# Reshaping a nanobody against a TusA-related sulfurtransferase

The surface that the nanobody covered on this TusA-related sulfurtransferase was formed by two helical stretches and a short piece of loop. It displayed a mixture of nonpolar, polar and acidic side chains.

Target sequence: MITMSESISPDETVDSRGAACPGPLMDLIGKVQDADPGTVIELQTSDSGSKGDVPEWIDEAGHELLDTVEHDDYWSIYVEKTD

Starting nanobody: QVQLQESGGGLVQPGGSLRLSCAASGFTGRFSAMSWVRQAPGEGREWVSSIVSPFGAPYYADSVKGRFTIARDNVKNTLYLLMDSLKSDDTAVYYCAKANLGYFRVEGMQYWGQGTQVTVSS

Backbone model:
């Protein structure tokens, strides 16, 4: 069992593991566009380029990056749509 | 001021090809999307394809994947849609659209052209 001391409980999960850049970011943009303000979205990506680009997009868009959690073979990026 | 002007629509037979062009001006921000969106008579607008800056990789709706090719000429600021193997279902007005921050849902597109008609009929 992988130990996660404190987990964010997302409202939506977007599984983009296996997709190359910019696939994961495009999936996130689409989900954010569809979501209500306050929605917490977990993006799952195994692409290191996307792991870097997604936080930059979140910042430019004015949403909130809550956490990036590294797993054995992918990352979970948690974002809250702020408006 | 951002302006978008489509051209290249027309009447073709099933299995035929067309190339649409969109003359565009104005780029802002690091992330943006240029898109083709179509609307058939009596239907809602359907996203067709996008290129998202700064990456430049193309994205397609499943209904057109393998048949349509989106391309952007950054020197001429022109977006293209190469349409092959056209079907009657492809009959629609095709719009060029632009969104900041790479949004590709129709509701997030900020700038729209006037549209160009594509009719696929025998």
């Amino acid at each position: 069992m992988i130990t996660m001391s404190e987990s964010i409980s997302p409202d939506e999960t977007v599984d983009s593991r296996g997709a190359a850049c910019p696939g994961p970011l495009m999936d996130l943009i689409g989900k954010v566009q569809d979501a209500d303000p306050g929605t917490v979205i977990e993006l799952q990506t195994s692409d290191s380029g996307s792991k870097g680009d997604v936080p930059e997009w979140i910042d430019e868009a004015g949403h909130e990056l809550l956490d990036t959690v590294e797993h054995d073979d992918y990352w979970s990026i948690y974002v809250e749509k702020t408006d | 001021q951002v302006q978008l002007q489509e051209s290249g629509g027309g009447l073709v037979q099933p299995g035929g090809s067309l190339r649409l062009s969109c003359a565009a001006s104005g780029f802002t921000g690091r992330f943006s999307a240029m898109s083709w969106v179509r609307q058939a008579p009596g239907e809602g607008r359907e996203w067709v394809s996008s290129i998202v800056s700064p990456f430049g990789a193309p994205y397609y709706a499943d209904s057109v994947k393998g048949r349509f090719t989106i391309a952007r000429d950054n020197v001429k600021n022109t977006l293209y849609l190469l349409m092959d193997s056209l079907k009657s279902d492809d009959t629609a007005v095709y719009y060029c659209a632009k969104a900041n921050l790479g949004y590709f849902r129709v509701e997030g597109m900020q700038y729209w052209g006037q549209g160009t008609q594509v009719t696929v009929s025998s």

Nothing here was measured at the bench: every structure and every effect was computed. Each mutant carried one replacement in the template, meaning the best design up to that point, and was compared with it. Residues are numbered sequentially along each chain, not by an antibody scheme.

## 1. G102->L

The replacement G102->L, in CDR3, made no real difference to the prediction, so the starting nanobody remained the template. Neither design could be placed reliably on the target, which left no contacts to interpret.

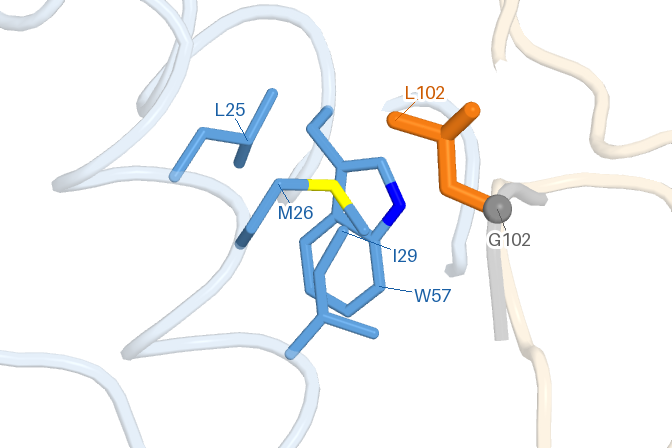
G102->L is shown with the old residue in gray, the new side chain in orange and target L25, M26, I29 and W57 in blue. Each close-up shows one of several predicted models, with close polar atoms joined by dashes; the discussion ignores those that don't recur across predictions.

## 2. F104->I

With F104->I, also in CDR3, the mutant came out ahead in the prediction and became the template. The nanobody now took up a definite position on the target, although I104 itself made no consistent contact. The smaller, branched side chain may have helped the loop settle, but direct contacts did not explain the gain.

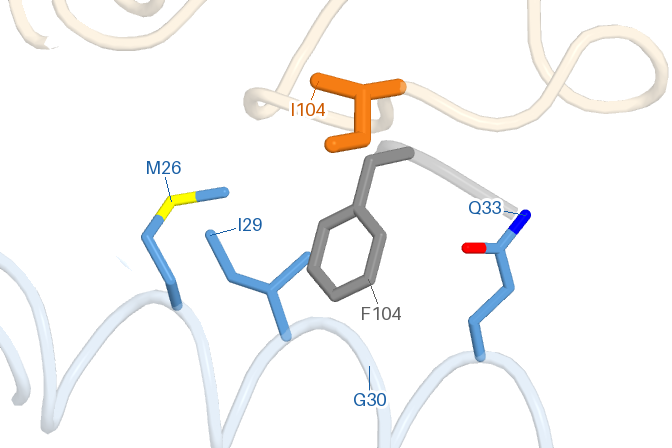
F104->I is shown with target M26, I29, G30 and Q33.

## 3. G102->L

Made in the template carrying I104, G102->L was favored by the calculation and was kept. Glycine had only grazed target M26 and I29, whereas leucine nestled against target L25, M26, I29 and W57, probably filling a nonpolar hollow.

Elsewhere, binder R30 gained packing against target E56, and binder R105 formed a hydrogen bond to the backbone of target G30. Binder R30 and F31 lost their backbone hydrogen bonds to target E60, and F31 left target L25. The same replacement had been neutral in mutant 1, so its value apparently depended on the rest of the loop.

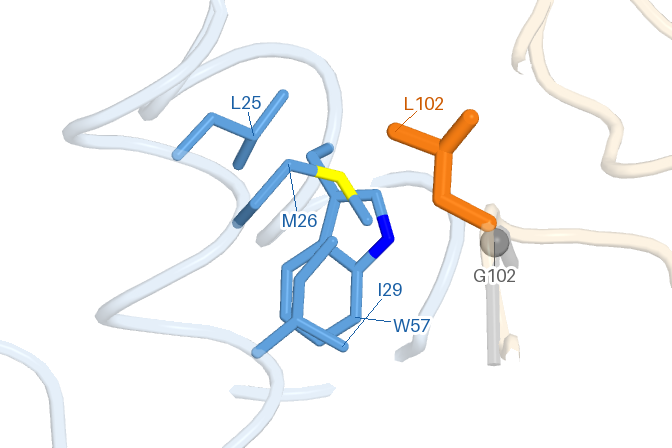
G102->L appears beside target L25, M26, I29 and W57.

## 4. L102->F

The predicted effect of L102->F was strongly negative, and leucine stayed. Its contacts with target L25, M26, I29 and W57 gave way to an uncertain placement of the whole nanobody. A hollow that accommodated leucine may have been too tight for a larger, rigid ring.

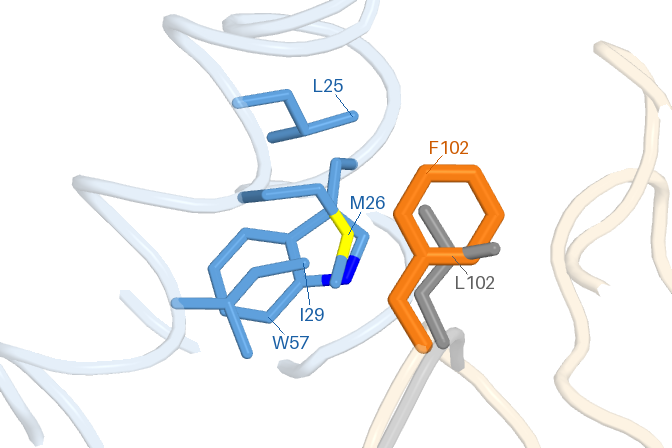
L102->F is drawn with target L25, M26, I29 and W57.

## 5. L101->T

At the neighboring CDR3 position, L101->T was expected to hurt greatly and was dropped. Leucine had rested against target E60 and A61 while its backbone formed a hydrogen bond to target W57. The mutant had no dependable binding position. Threonine has the same backbone groups, so the likelier cause was its shorter, more polar side chain, which also branches close to the backbone.

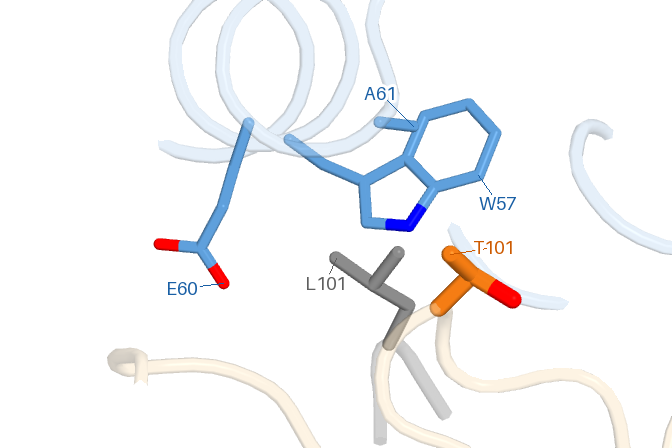
L101->T is shown with target W57, E60 and A61.

## 6. Y103->L

The CDR3 mutant Y103->L came out behind in the prediction, leaving the template unchanged. Tyrosine had lain across target I29, Q33 and W57, but leucine reached only Q33. Nonpolar character alone seemed insufficient without the shape to span this patch.

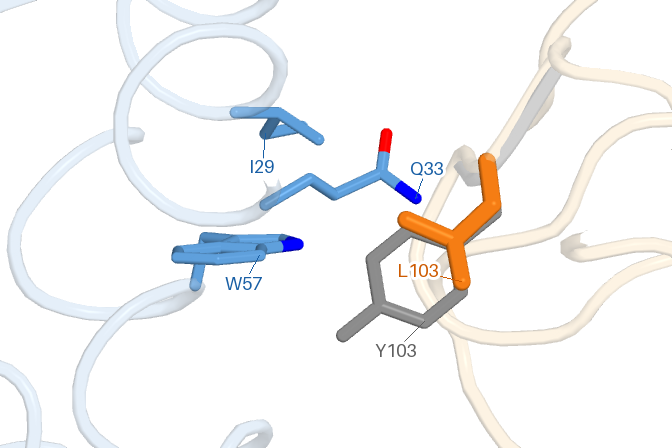
Y103->L appears with target I29, Q33 and W57.

## 7. R105->T

The calculation neither favored nor disfavored R105->T in CDR3, and the template kept arginine. That residue had formed a salt bridge with target D34, a hydrogen bond to the backbone of target G30 and packing against target Q33. Threonine merely brushed Q33.

The contacts did not explain why so little changed. One possibility is that exposed polar interactions return little more than the cost of displacing water and immobilizing a long side chain.

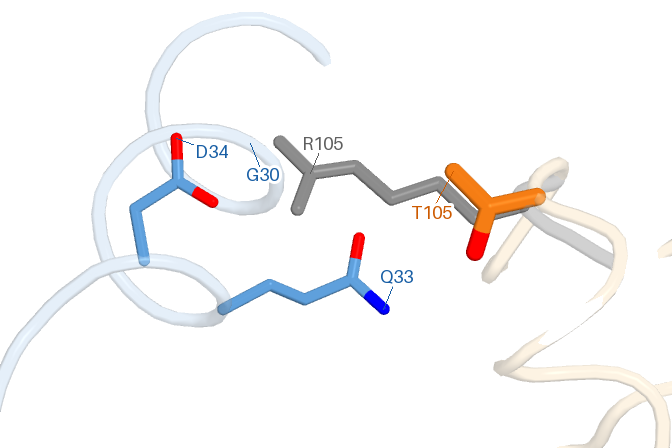
R105->T is drawn with target G30, Q33 and D34.

## 8. A57->P

In CDR2, A57->P was heavily disfavored by the calculation and was discarded. Alanine had sat against target P22, while the proline mutant could not be positioned with confidence. Proline restricts the backbone and removes its amide hydrogen, which may have distorted this binder loop.

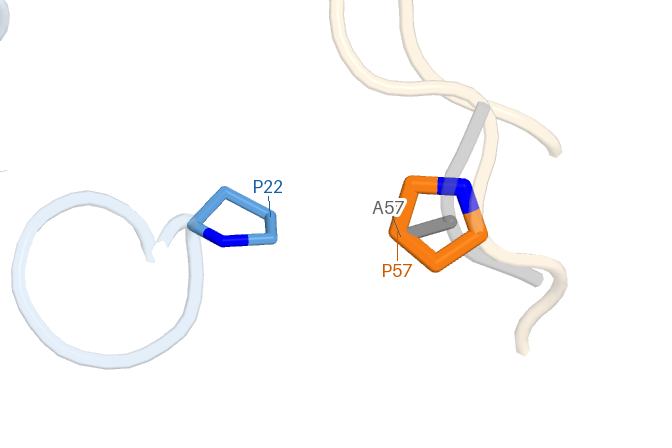
A57->P is shown beside target P22.

## 9. Y103->E

For Y103->E, the predicted effect was negative, so tyrosine remained. Glutamate formed a hydrogen bond to target Q33, as did binder R105, but the ring's packing against target I29, Q33 and W57 was gone. The new polar bonds apparently did not make up for that close fit.

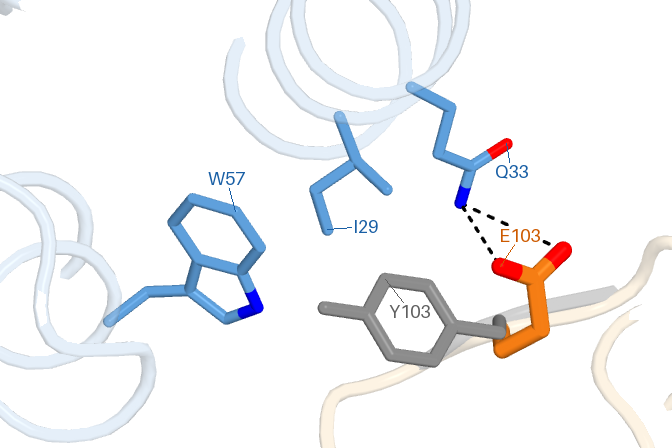
Y103->E is shown with target I29, Q33 and W57.

## 10. A57->R

The A57->R mutant came out about level in the prediction and was not adopted. Arginine leaned on target P22 just as alanine had, without finding another partner. Read alongside A57->P, this suggested that the position had room for a large side chain but was sensitive to backbone constraint.

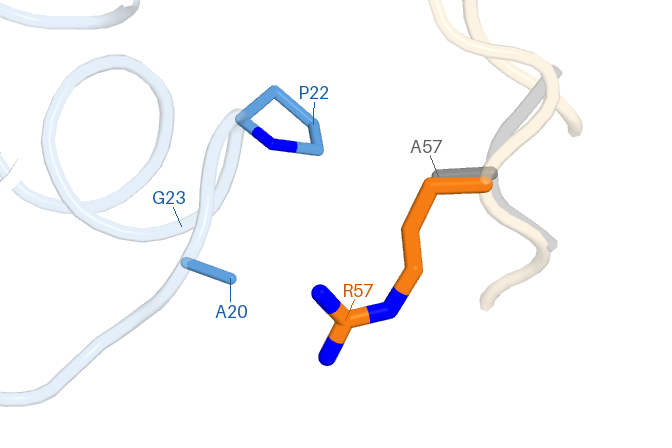
A57->R appears with target A20, P22 and G23.

## 11. Y59->P

Another CDR2 replacement, Y59->P, came out far behind in the prediction and was set aside. Tyrosine had made only glancing contact with target P22 and M26, yet the mutant lacked a reliable placement. Such light contacts hardly accounted for the loss, so the tyrosine or its backbone may have supported the local structure.

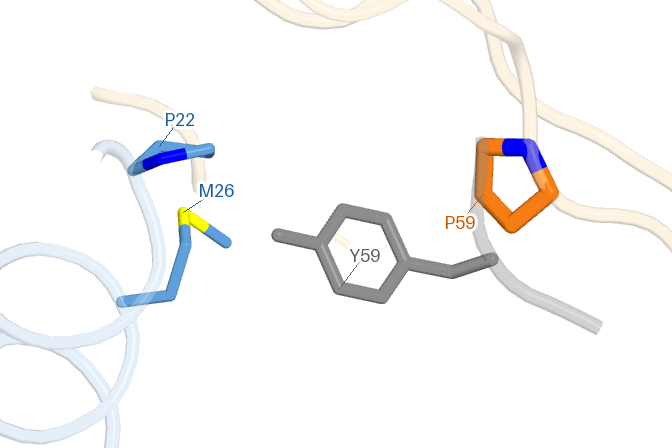
Y59->P is drawn with target P22 and M26.

## 12. F31->N

In CDR1, F31->N had a large negative predicted effect, and phenylalanine was retained. Its ring had pressed against target E56, W57 and E60, whereas with asparagine the arrangement of the complex became uncertain. A small amide was probably a poor substitute for a broad surface covering tryptophan and the carbon stems of the glutamates.

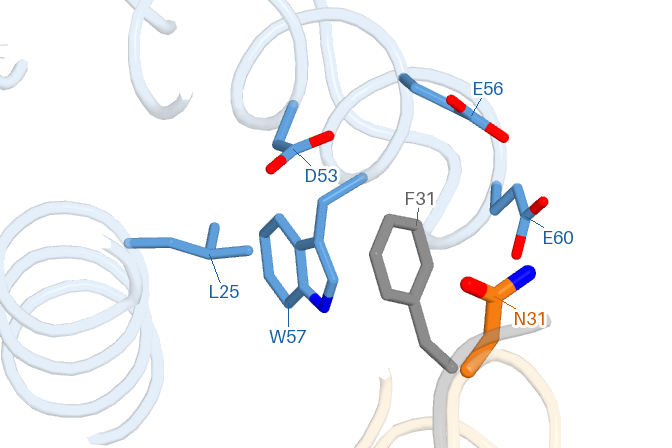
F31->N is laid onto the earlier design's pose, with target L25, D53, E56, W57 and E60.

## 13. Y59->M

Y59->M was expected to hurt badly, so the template stood. Methionine did not maintain tyrosine's faint contacts with target P22 and M26. Binder R30 regained its backbone hydrogen bond to target E60 and binder F31 returned to target L25, hinting at a shift in the interface.

These changes did not explain the size of the loss. Since methionine lacks proline's backbone constraint, both results at this position pointed toward a role for the tyrosine side chain itself.

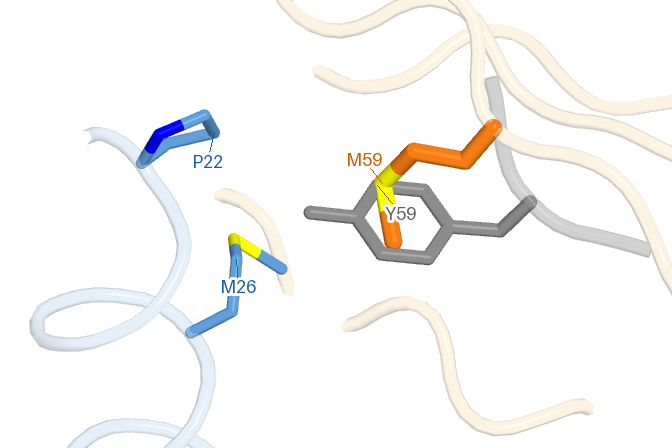
Y59->M is shown with target P22 and M26.

## 14. R30->Y

The calculation favored R30->Y in CDR1, and this mutant became the template. Arginine had formed salt bridges with target D53 and E56 and had packed against the latter, while tyrosine only skimmed E56. The contacts offered no explanation for the gain, but as at binder position 105, modelled salt bridges proved dispensable.

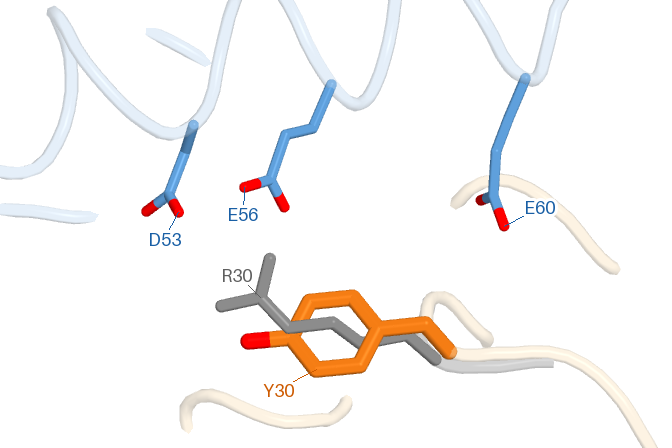
R30->Y appears with target D53, E56 and E60.

## 15. F55->K

F55->K, in CDR2, was strongly disfavored by the calculation and went no further. Phenylalanine had covered target C21, P22, L25 and D53, where the loop met the helices. With lysine, no trustworthy binding position emerged. Despite the acidic residue at hand, this mostly nonpolar patch seemed to suit a ring better than a positive charge.

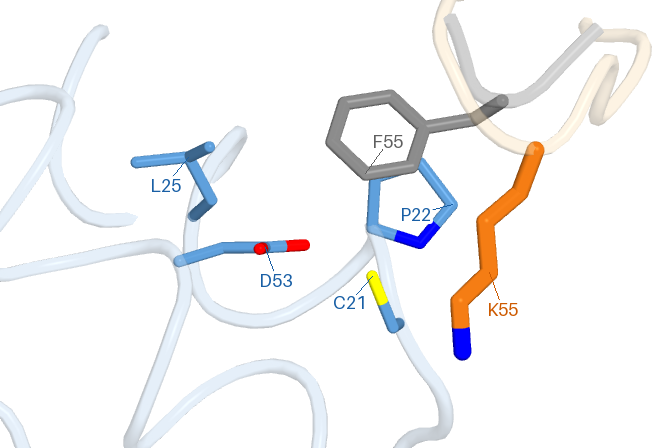
F55->K is drawn with target C21, P22, L25 and D53.

## 16. Y103->W

With Y103->W, the mutant came out well behind in the prediction, by a large margin, and tyrosine again stayed. Tryptophan kept the packing against target Q33 but lost target I29 and W57. Binder R105 also traded its hydrogen bond to the backbone of target G30 for one to Q33.

The bulkier ring probably could not sit where tyrosine had. Leucine, glutamate and tryptophan all lost the same nonpolar partners, which suggested a need for tyrosine's particular shape.

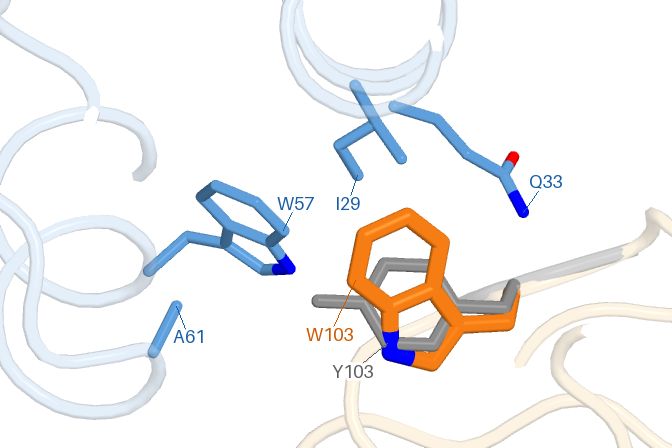
Y103->W is shown with target I29, Q33, W57 and A61.

## 17. G108->S

The CDR3 replacement G108->S was expected to help and was carried forward. Glycine had made no lasting contact, whereas serine formed a hydrogen bond to target Q33, and binder R105 gained one to the same residue. The small hydroxyl appeared to add a polar link without sacrificing packing, and replacing glycine may also have steadied the loop.

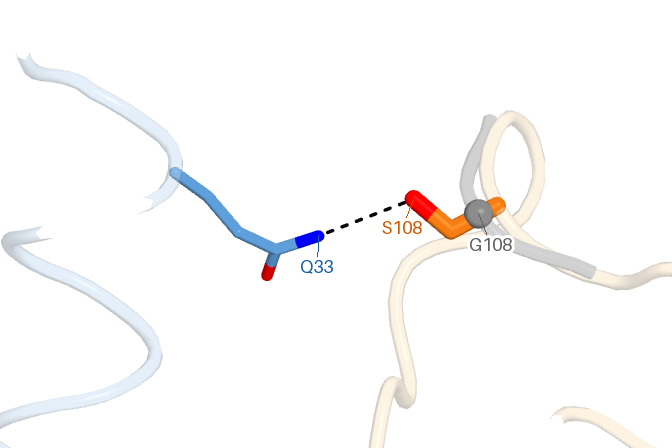
G108->S appears beside target Q33.

## The resulting design

The best design overall was mutant 17, which combined R30->Y, G102->L, F104->I and G108->S. It came out far ahead of the starting nanobody in the prediction, and its interface was modelled with confidence.

Final sequence: QVQLQESGGGLVQPGGSLRLSCAASGFTGYFSAMSWVRQAPGEGREWVSSIVSPFGAPYYADSVKGRFTIARDNVKNTLYLLMDSLKSDDTAVYYCAKANLLYIRVESMQYWGQGTQVTVSS

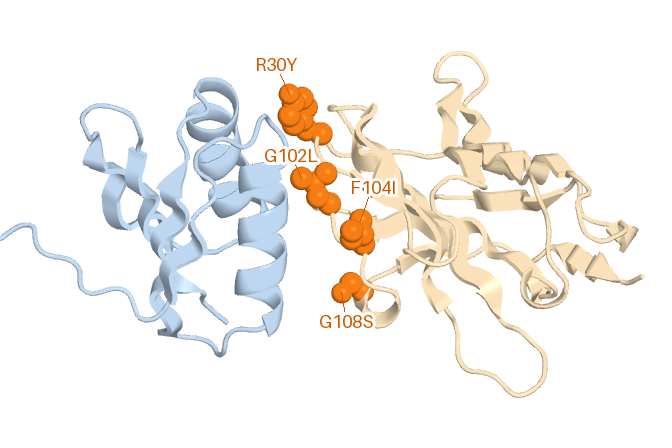
The whole final complex is shown with the target in pale blue, the binder in pale orange and the side chains that differ from the start as orange spheres.

## What this target wants from a binder

The predictions favored a closely fitted, largely nonpolar CDR3. Binder L102 sat among target L25, M26, I29 and W57, flanked by binder L101 on target W57, E60 and A61 and by binder Y103 on target I29, Q33 and W57. Isoleucine was preferred to phenylalanine at binder position 104, and in the final model it joined binder V52 against target M26.

Around that core, the calculation favored aromatic rings: binder F31 on target L25, E56 and W57, binder F55 on the patch around target C21 and P22, and binder Y59 despite its slight contact. At the polar edge it favored a small hydrogen-bonding residue, binder S108, facing target Q33. Salt bridges counted for less, since tyrosine was preferred to arginine at binder position 30 and threonine matched arginine at 105.

The predictions argued against polar replacements at binder positions 31, 55 and 101, proline at 57, and proline or methionine at 59. They also disfavored bulkier side chains at 102 and 103, and any tested replacement at 103 that gave up target I29 and W57, even in exchange for new hydrogen bonds.